# Side-chain changes in a minibinder against a YCII-related protein

The starting design was a 79-residue minibinder that laid two helices against a YCII-related domain-containing protein from unclassified Paracoccaceae.

Target sequence: MAKFIMAYYHSGKTPATPEEGAAQMERYMTWMMEHQAALIEPQNPLKNKRYITSDGVTEGGKVGSMMGYSIIEAANIDAAQAIVQTCPFLEMGDVELAELIQM

Starting design: NDEGLTEEQKNRAPENYIIALLAALKESLKLLQKIVAEYKKRGVILSEKEKMEIQKELFEKLFDKYMAELEKEAEEADQ

Predicted structure:
């Protein structure tokens, strides 16, 4: 078993109606329960973000910024990808999946 | 429709929705786990349906609370 980070980046898209929001929420809760054993850290939302370079600092928290992350456990990257591909967050943005190095 | 909003305010609204969503999912799950543990101590095993209904109710209250808090913070920042 290996551990992976799911890094959430939003696209600015959110449910258009309260009804669509409620339905998305039920899919998200279902997904979390379905993968409860794999979700080592199920949800870590982020705020107060800054993007820092050698040339300066910009404020994070805009479209395309990191919104949160999860830590999951799976047999390999393909198994982890299968978990991510059904995540309802993909309706609102993208997920970057990477394996944590354990050396 | 976001008529009358600046580009910054329009961008902030989707961000606030996602923050509130992720935070409410995290906290509602945490609270559900405590409730499940308390029922188990009393010999009661909740069904999957019962757990989902409890988490939905917790989520809805938390989400509304977080959205209201984020909206208030945004208004204060614009003043």
């Amino acid at each position: 078993m290996a551990k992976f980070i799911m890094a959430y980046y939003h696209s600015g898209k959110t449910p258009a109606t309260p009804e669509e929001g409620a339905a998305q929420m039920e899919r998200y809760m279902t997904w979390m329960m379905e993968h409860q054993a794999a979700l080592i850290e199920p949800q870590n939302p982020l705020k107060n973000k800054r993007y820092i370079t050698s040339d300066g600092v910009t404020e994070g928290g805009k479209v395309g910024s990191m919104m949160g992350y999860s830590i999951i456990e799976a047999a390999n990257i393909d198994a982890a990808q299968a978990i991510v591909q059904t995540c309802p967050f993909l309706e609102m943005g993208d997920v970057e999946l990477a394996e944590l190095i354990q050396m | 429709n976001d008529e009358g909003l600046t580009e910054e305010q329009k961008n902030r609204a989707p961000e606030n929705y996602i923050i509130a969503l992720l935070a409410a999912l995290k906290e509602s799950l945490k609270l559900l786990q405590k409730i499940v543990a308390e029922y188990k101590k009393r010999g009661v095993i909740l069904s999957e349906k019962e757990k989902m209904e409890i988490q939905k109710e917790l989520f809805e209250k938390l989400f509304d609370k977080y959205m209201a808090e984020l909206e208030k913070e945004a208004e204060e920042a614009d003043q």

Binder helix 1 made most of the contacts, running from the target loop around Gly12 past Met67, Tyr28 and Met32, with its Glu15 forming a salt bridge to target Lys49. Helix 2 rested against target Met25, Met29 and Thr30. Nothing was measured in the lab: all structures and outcomes were computed. Every mutation below was made in the binder.

## 1. P14A + E60Y

The binder bearing P14A + E60Y was predicted to outperform the starting design. Pro14 had leaned on target Gly12, while alanine only grazed Gly12 and Thr14. Glu60 had no lasting contact, but tyrosine reached target Met25. An aromatic ring suits methionine, and alanine suits a helix, so either could have helped. Both were carried forward.

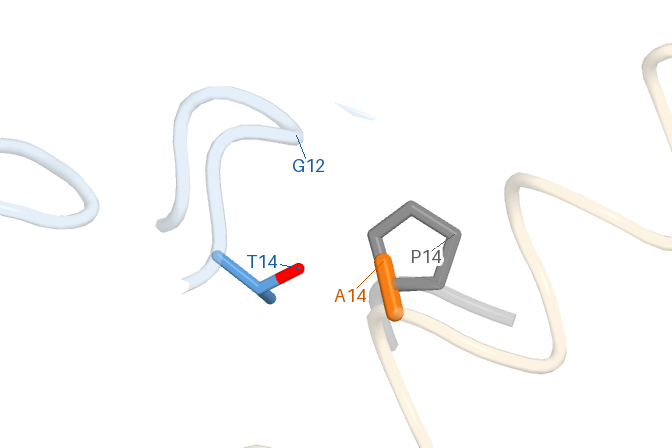
P14A beside target Gly12 and Thr14, with the old side chain gray, the new one orange and target residues blue. Each close-up shows one of several predicted models, with close polar atoms joined by dashes; the discussion ignores those that don't recur across predictions.

## 2. E15N + L25G

E15N + L25G, compared with the best design so far, produced much looser predicted binding. Asn15 traded the salt bridge to target Lys49 for a hydrogen bond to His10. Leu25 had sat against target Tyr28 and Met32, a surface glycine could hardly reach. Glycine probably left a hydrophobic gap and loosened the helix, so the pair was dropped.

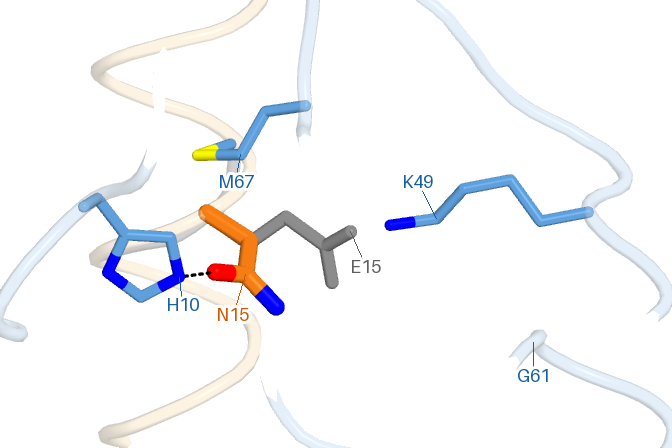
E15N with target His10, Lys49, Gly61 and Met67.

## 3. Y17F + E48Q

Predicted affinity after Y17F + E48Q stood below that of the best design so far. Phe17 kept the tyrosine's contacts with target Thr14, Pro15, Met25 and Met92, and Gln48 gave up only a marginal touch on Met33. Binder Gln33 lost a hydrogen bond to target Gln36, but the mutated residues' own contacts did not explain the decline. Neither mutation was kept.

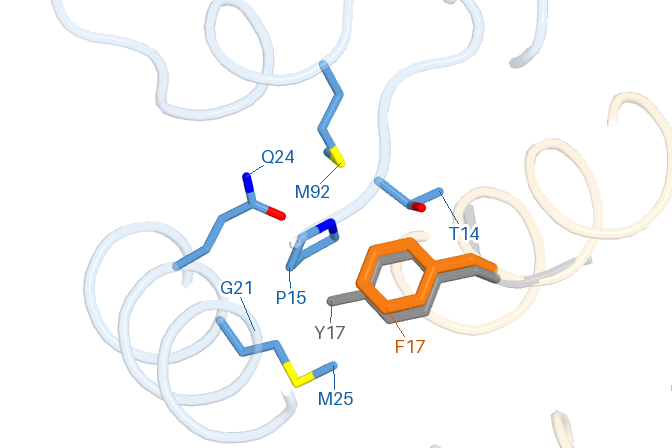
Y17F with target Thr14, Pro15, Met25 and Met92.

## 4. L29A + F63M

The binder bearing L29A + F63M was predicted to perform like the best design so far, which stayed in place. Ala29 lost most of the leucine's contact with target Met32 and Pro42, and Met63 let go of target Met25. Binder Leu25 and Lys56 picked up target Met29 and Met25 respectively, which may have compensated.

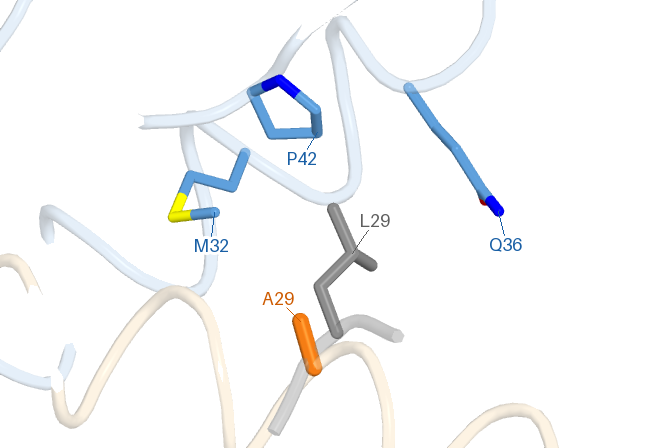
L29A with target Met32, Gln36 and Pro42.

## 5. Y17Q + L22Y

Y17Q + L22Y gave far looser predicted binding than the best design so far and was discarded. Gln17 merely brushed target Thr14, where tyrosine had also covered Pro15, Met25 and Met92. Tyr22 kept the leucine's contacts with target Tyr28 and Pro45 and added Tyr8, Gln43 and Phe89. Losing the ring at 17 may have outweighed that gain, or the new hydroxyl at 22 may have been costly to bury.

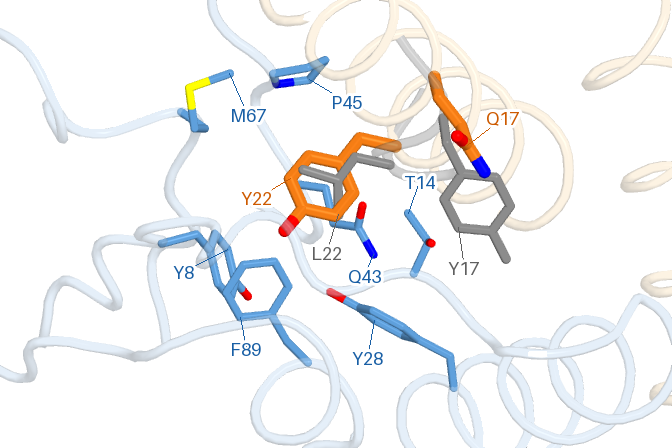
L22Y and Y17Q with target Tyr8, Thr14, Tyr28, Gln43, Pro45 and Phe89.

## 6. M52E + F63R

Predicted affinity after M52E + F63R fell far below that of the best design so far. Met52 had spanned target Met29, Thr30 and Met33, but glutamate held only Met33. Arg63 lost target Met25, as did binder Tyr60. Charges beside this methionine-rich face were a likely cause, since they give up water without finding a partner. The pair was rejected.

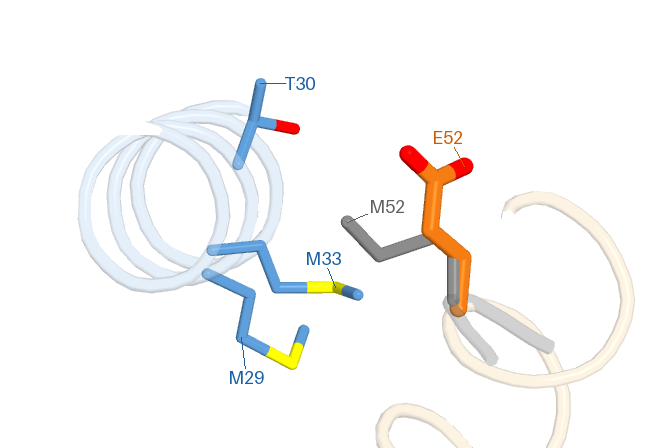
M52E with target Met29, Thr30 and Met33.

## 7. A13F + L21N

The binder bearing A13F + L21N was predicted to underperform the best design so far and was set aside. Phe13 added only a glancing contact with target Thr14. Leu21 had nestled against target Tyr28 and Met92, which the polar asparagine scarcely reached, and binder Glu15 lost its salt bridge. Thinner hydrophobic packing at 21 seemed the likelier cause.

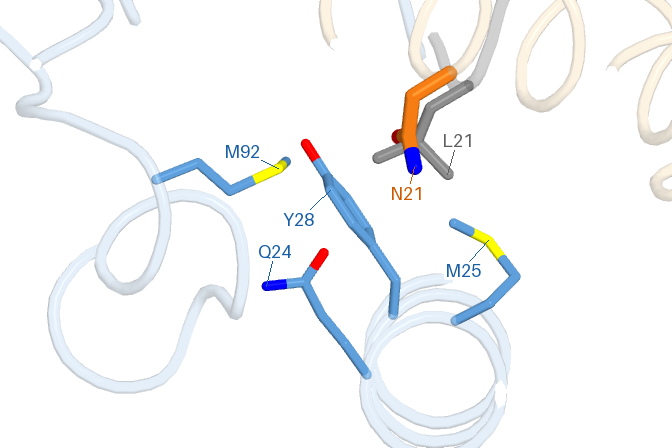
L21N with target Gln24, Met25, Tyr28 and Met92.

## 8. E15D + K51E

E15D + K51E, compared with the best design so far, produced equivalent predicted binding and was not adopted. The shorter Asp15 lost target Lys49 but kept Met67 and hydrogen-bonded to His10. Position 51 only skimmed target Met33 with either charge. This suggested that the salt bridge was replaceable, and pointed toward L25G as the main problem in variant 2.

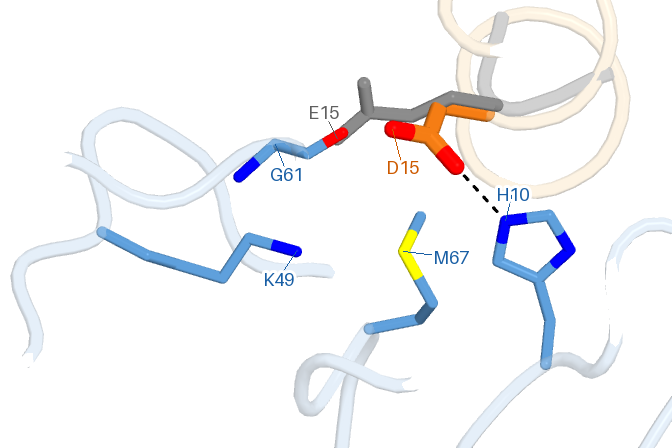
E15D with target His10, Lys49, Gly61 and Met67.

## 9. A14Y + K26F

Predicted affinity after A14Y + K26F stood well below that of the best design so far. Tyr14 pressed against target His10, Gly12 and Thr14, and Phe26 added Pro42 to the lysine's contact with Gln43. However, binder Glu15 lost its salt bridge and Tyr17 lost target Met25. The two rings may have shifted helix 1, and neither was retained.

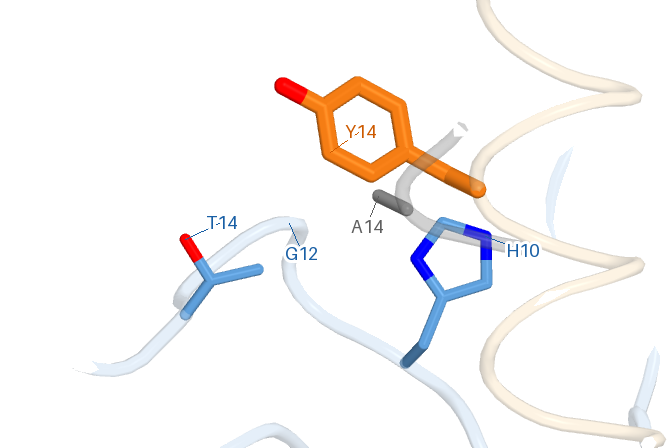
A14Y with target His10, Gly12 and Thr14.

## 10. A14I + L22F

The binder bearing A14I + L22F was predicted to outperform the best design so far. Ile14 settled against target His10 and Gly12, where alanine had made little contact. Phe22 gave up target Tyr28 but kept Pro45 and reached Tyr8, Gln43, Met67, Gly68 and Phe89. Its ring appeared to fill a largely hydrophobic pocket without bringing a hydroxyl along, though the gain could not be assigned to either mutation alone. Both were carried forward.

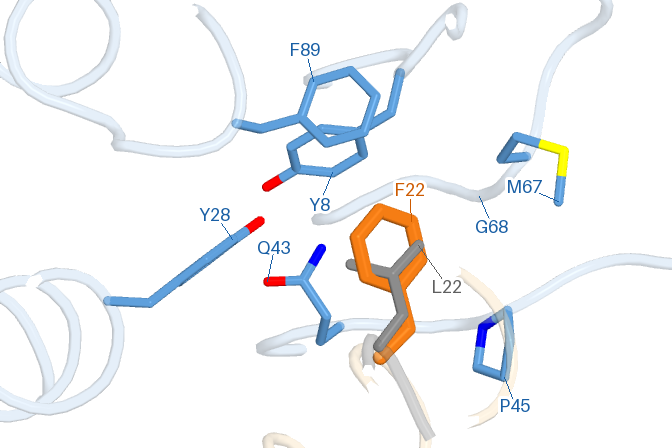
L22F with target Tyr8, Tyr28, Gln43, Pro45, Met67, Gly68 and Phe89.

## 11. F22M + L32D

F22M + L32D gave looser predicted binding than the best design so far and was dropped. Met22 retained target Tyr8, Gln43 and Pro45 but missed Met67, Gly68 and Phe89. Asp32 largely withdrew from target Met33, which leucine had covered. A less completely filled pocket and a charge beside methionine could both have contributed.

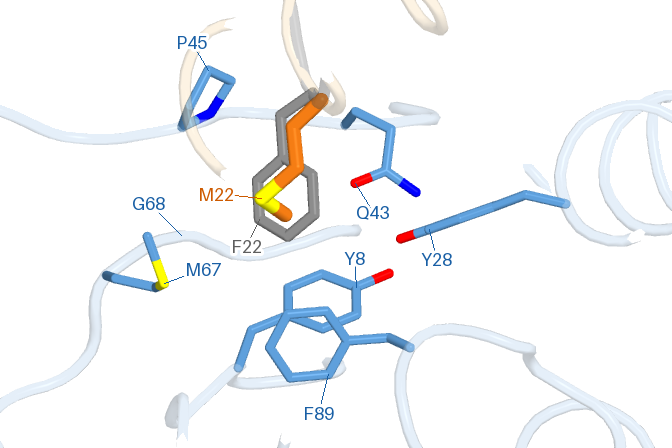
F22M with target Tyr8, Gln43, Pro45, Met67, Gly68 and Phe89.

## 12. I14M + F59M

Predicted affinity after I14M + F59M stood below that of the best design so far. Met14 kept target Gly12 but lost His10, and binder Glu15 lost its salt bridge. Met59 touched target Met25 and Met29 just as phenylalanine had. Flexible methionines may have fitted less snugly than the stiffer originals, which were kept.

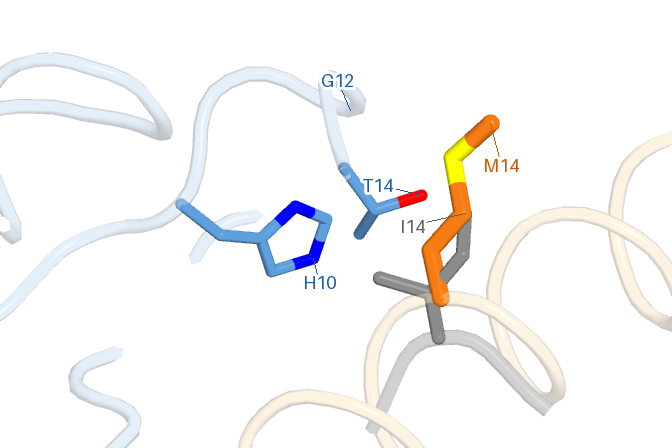
I14M with target His10, Gly12 and Thr14.

## 13. I19L + L25D

The binder bearing I19L + L25D was predicted to fall far short of the best design so far and was rejected. Leu19 preserved the contact with target Met67. Asp25 kept target Met32 but lost Tyr28 and Gln43, while binder Glu15 and Lys26 lost their polar links to target Lys49 and Asn44. A carboxylate in this hydrophobic spot was the likelier cause.

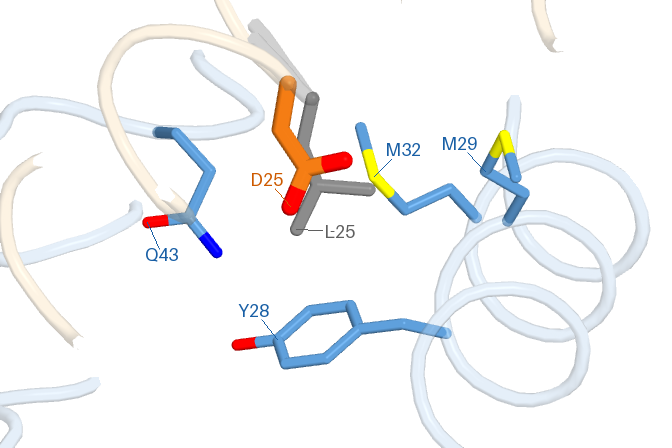
L25D with target Tyr28, Met29, Met32 and Gln43.

## 14. L25T + Q33N

L25T + Q33N, compared with the best design so far, produced much looser predicted binding. Thr25 still touched target Tyr28 and Met32 and exchanged Gln43 for Met29. Asn33 hydrogen-bonded to target Gln36, which glutamine had only grazed. The contacts alone hardly explained so large a drop, but threonine is smaller, more polar and less suited to a helix than leucine. Neither mutation was kept.

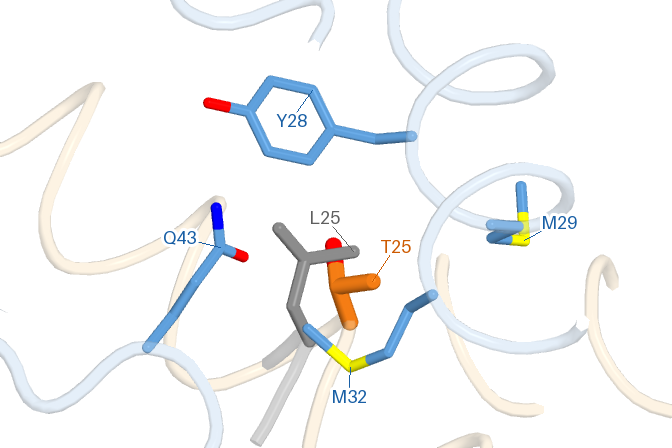
L25T with target Tyr28, Met29, Met32 and Gln43.

## 15. L32F + F63W

Predicted affinity after L32F + F63W stood level with that of the best design so far, which was retained. Phe32 lay on target Met33 and Trp63 on target Met25, like their predecessors. The larger rings found no new partners, suggesting that these positions had room for bulk but little use for it.

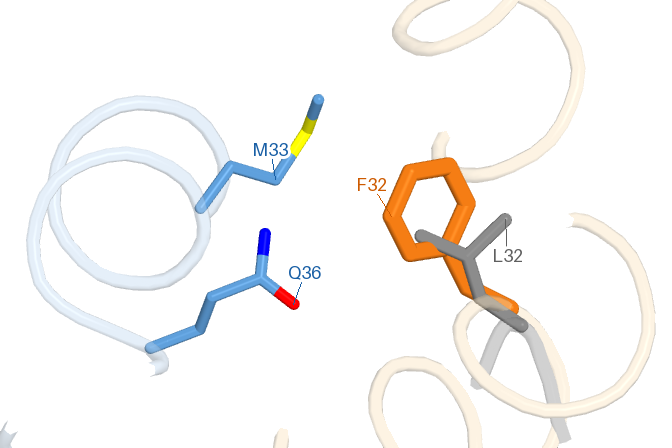
L32F with target Met33 and Gln36.

## 16. I18T + M52F

The binder bearing I18T + M52F was predicted to underperform the best design so far and was discarded. Thr18 kept target Met67 but lost His10 and Phe89, while binder Ile19 and Phe22 came away from Met67. Phe52 held target Met33 but swapped Met29 and Thr30 for Glu26. Both mutations probably weakened hydrophobic packing.

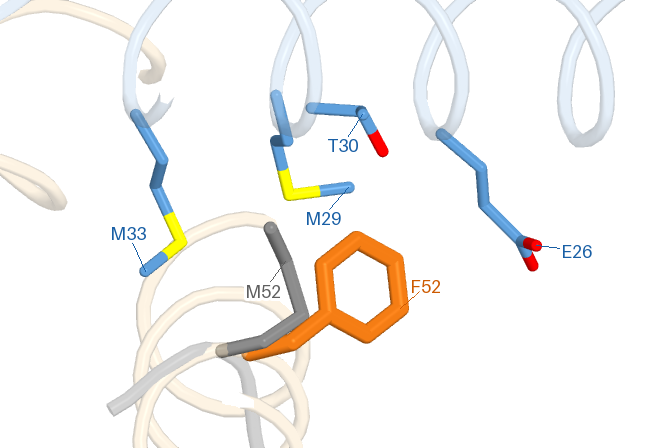
M52F with target Glu26, Met29, Thr30 and Met33.

## What this target wants from a binder

The best design overall was variant 10, which differed from the start by P14I + L22F + E60Y. It was predicted to bind far better than the starting design, with a confidently modelled interface.

Final design: NDEGLTEEQKNRAIENYIIALFAALKESLKLLQKIVAEYKKRGVILSEKEKMEIQKELFYKLFDKYMAELEKEAEEADQ

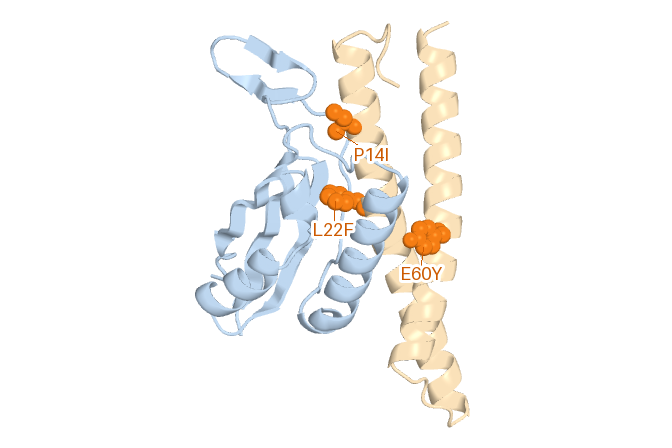
The final complex, with the target pale blue, the binder pale orange and side chains that differ from the start as orange spheres.

Because mutations came in pairs, the preference at any single position was an inference. On binder helix 1, the predictions favored Phe22 in the pocket around target Tyr8, Pro45, Met67 and Phe89, and Leu25 against target Tyr28 and Met32. Every variant that put a smaller or polar residue at 25 fared far worse. They also favored Ile14, Tyr17, Ile18 and Leu21 along the same face.

On helix 2, the predictions favored Met52 and Phe59 over the target's methionines. Tyr60 was carried along but made no steady contact in the final model. Binder position 15 tolerated either acidic residue, and positions 29, 32, 51 and 63 accepted some substitutions.

The changes to avoid, by these predictions, were glycine or polar residues in the hydrophobic face of helix 1, charges against the target's methionines, and the combination of bulky rings at 14 and 26.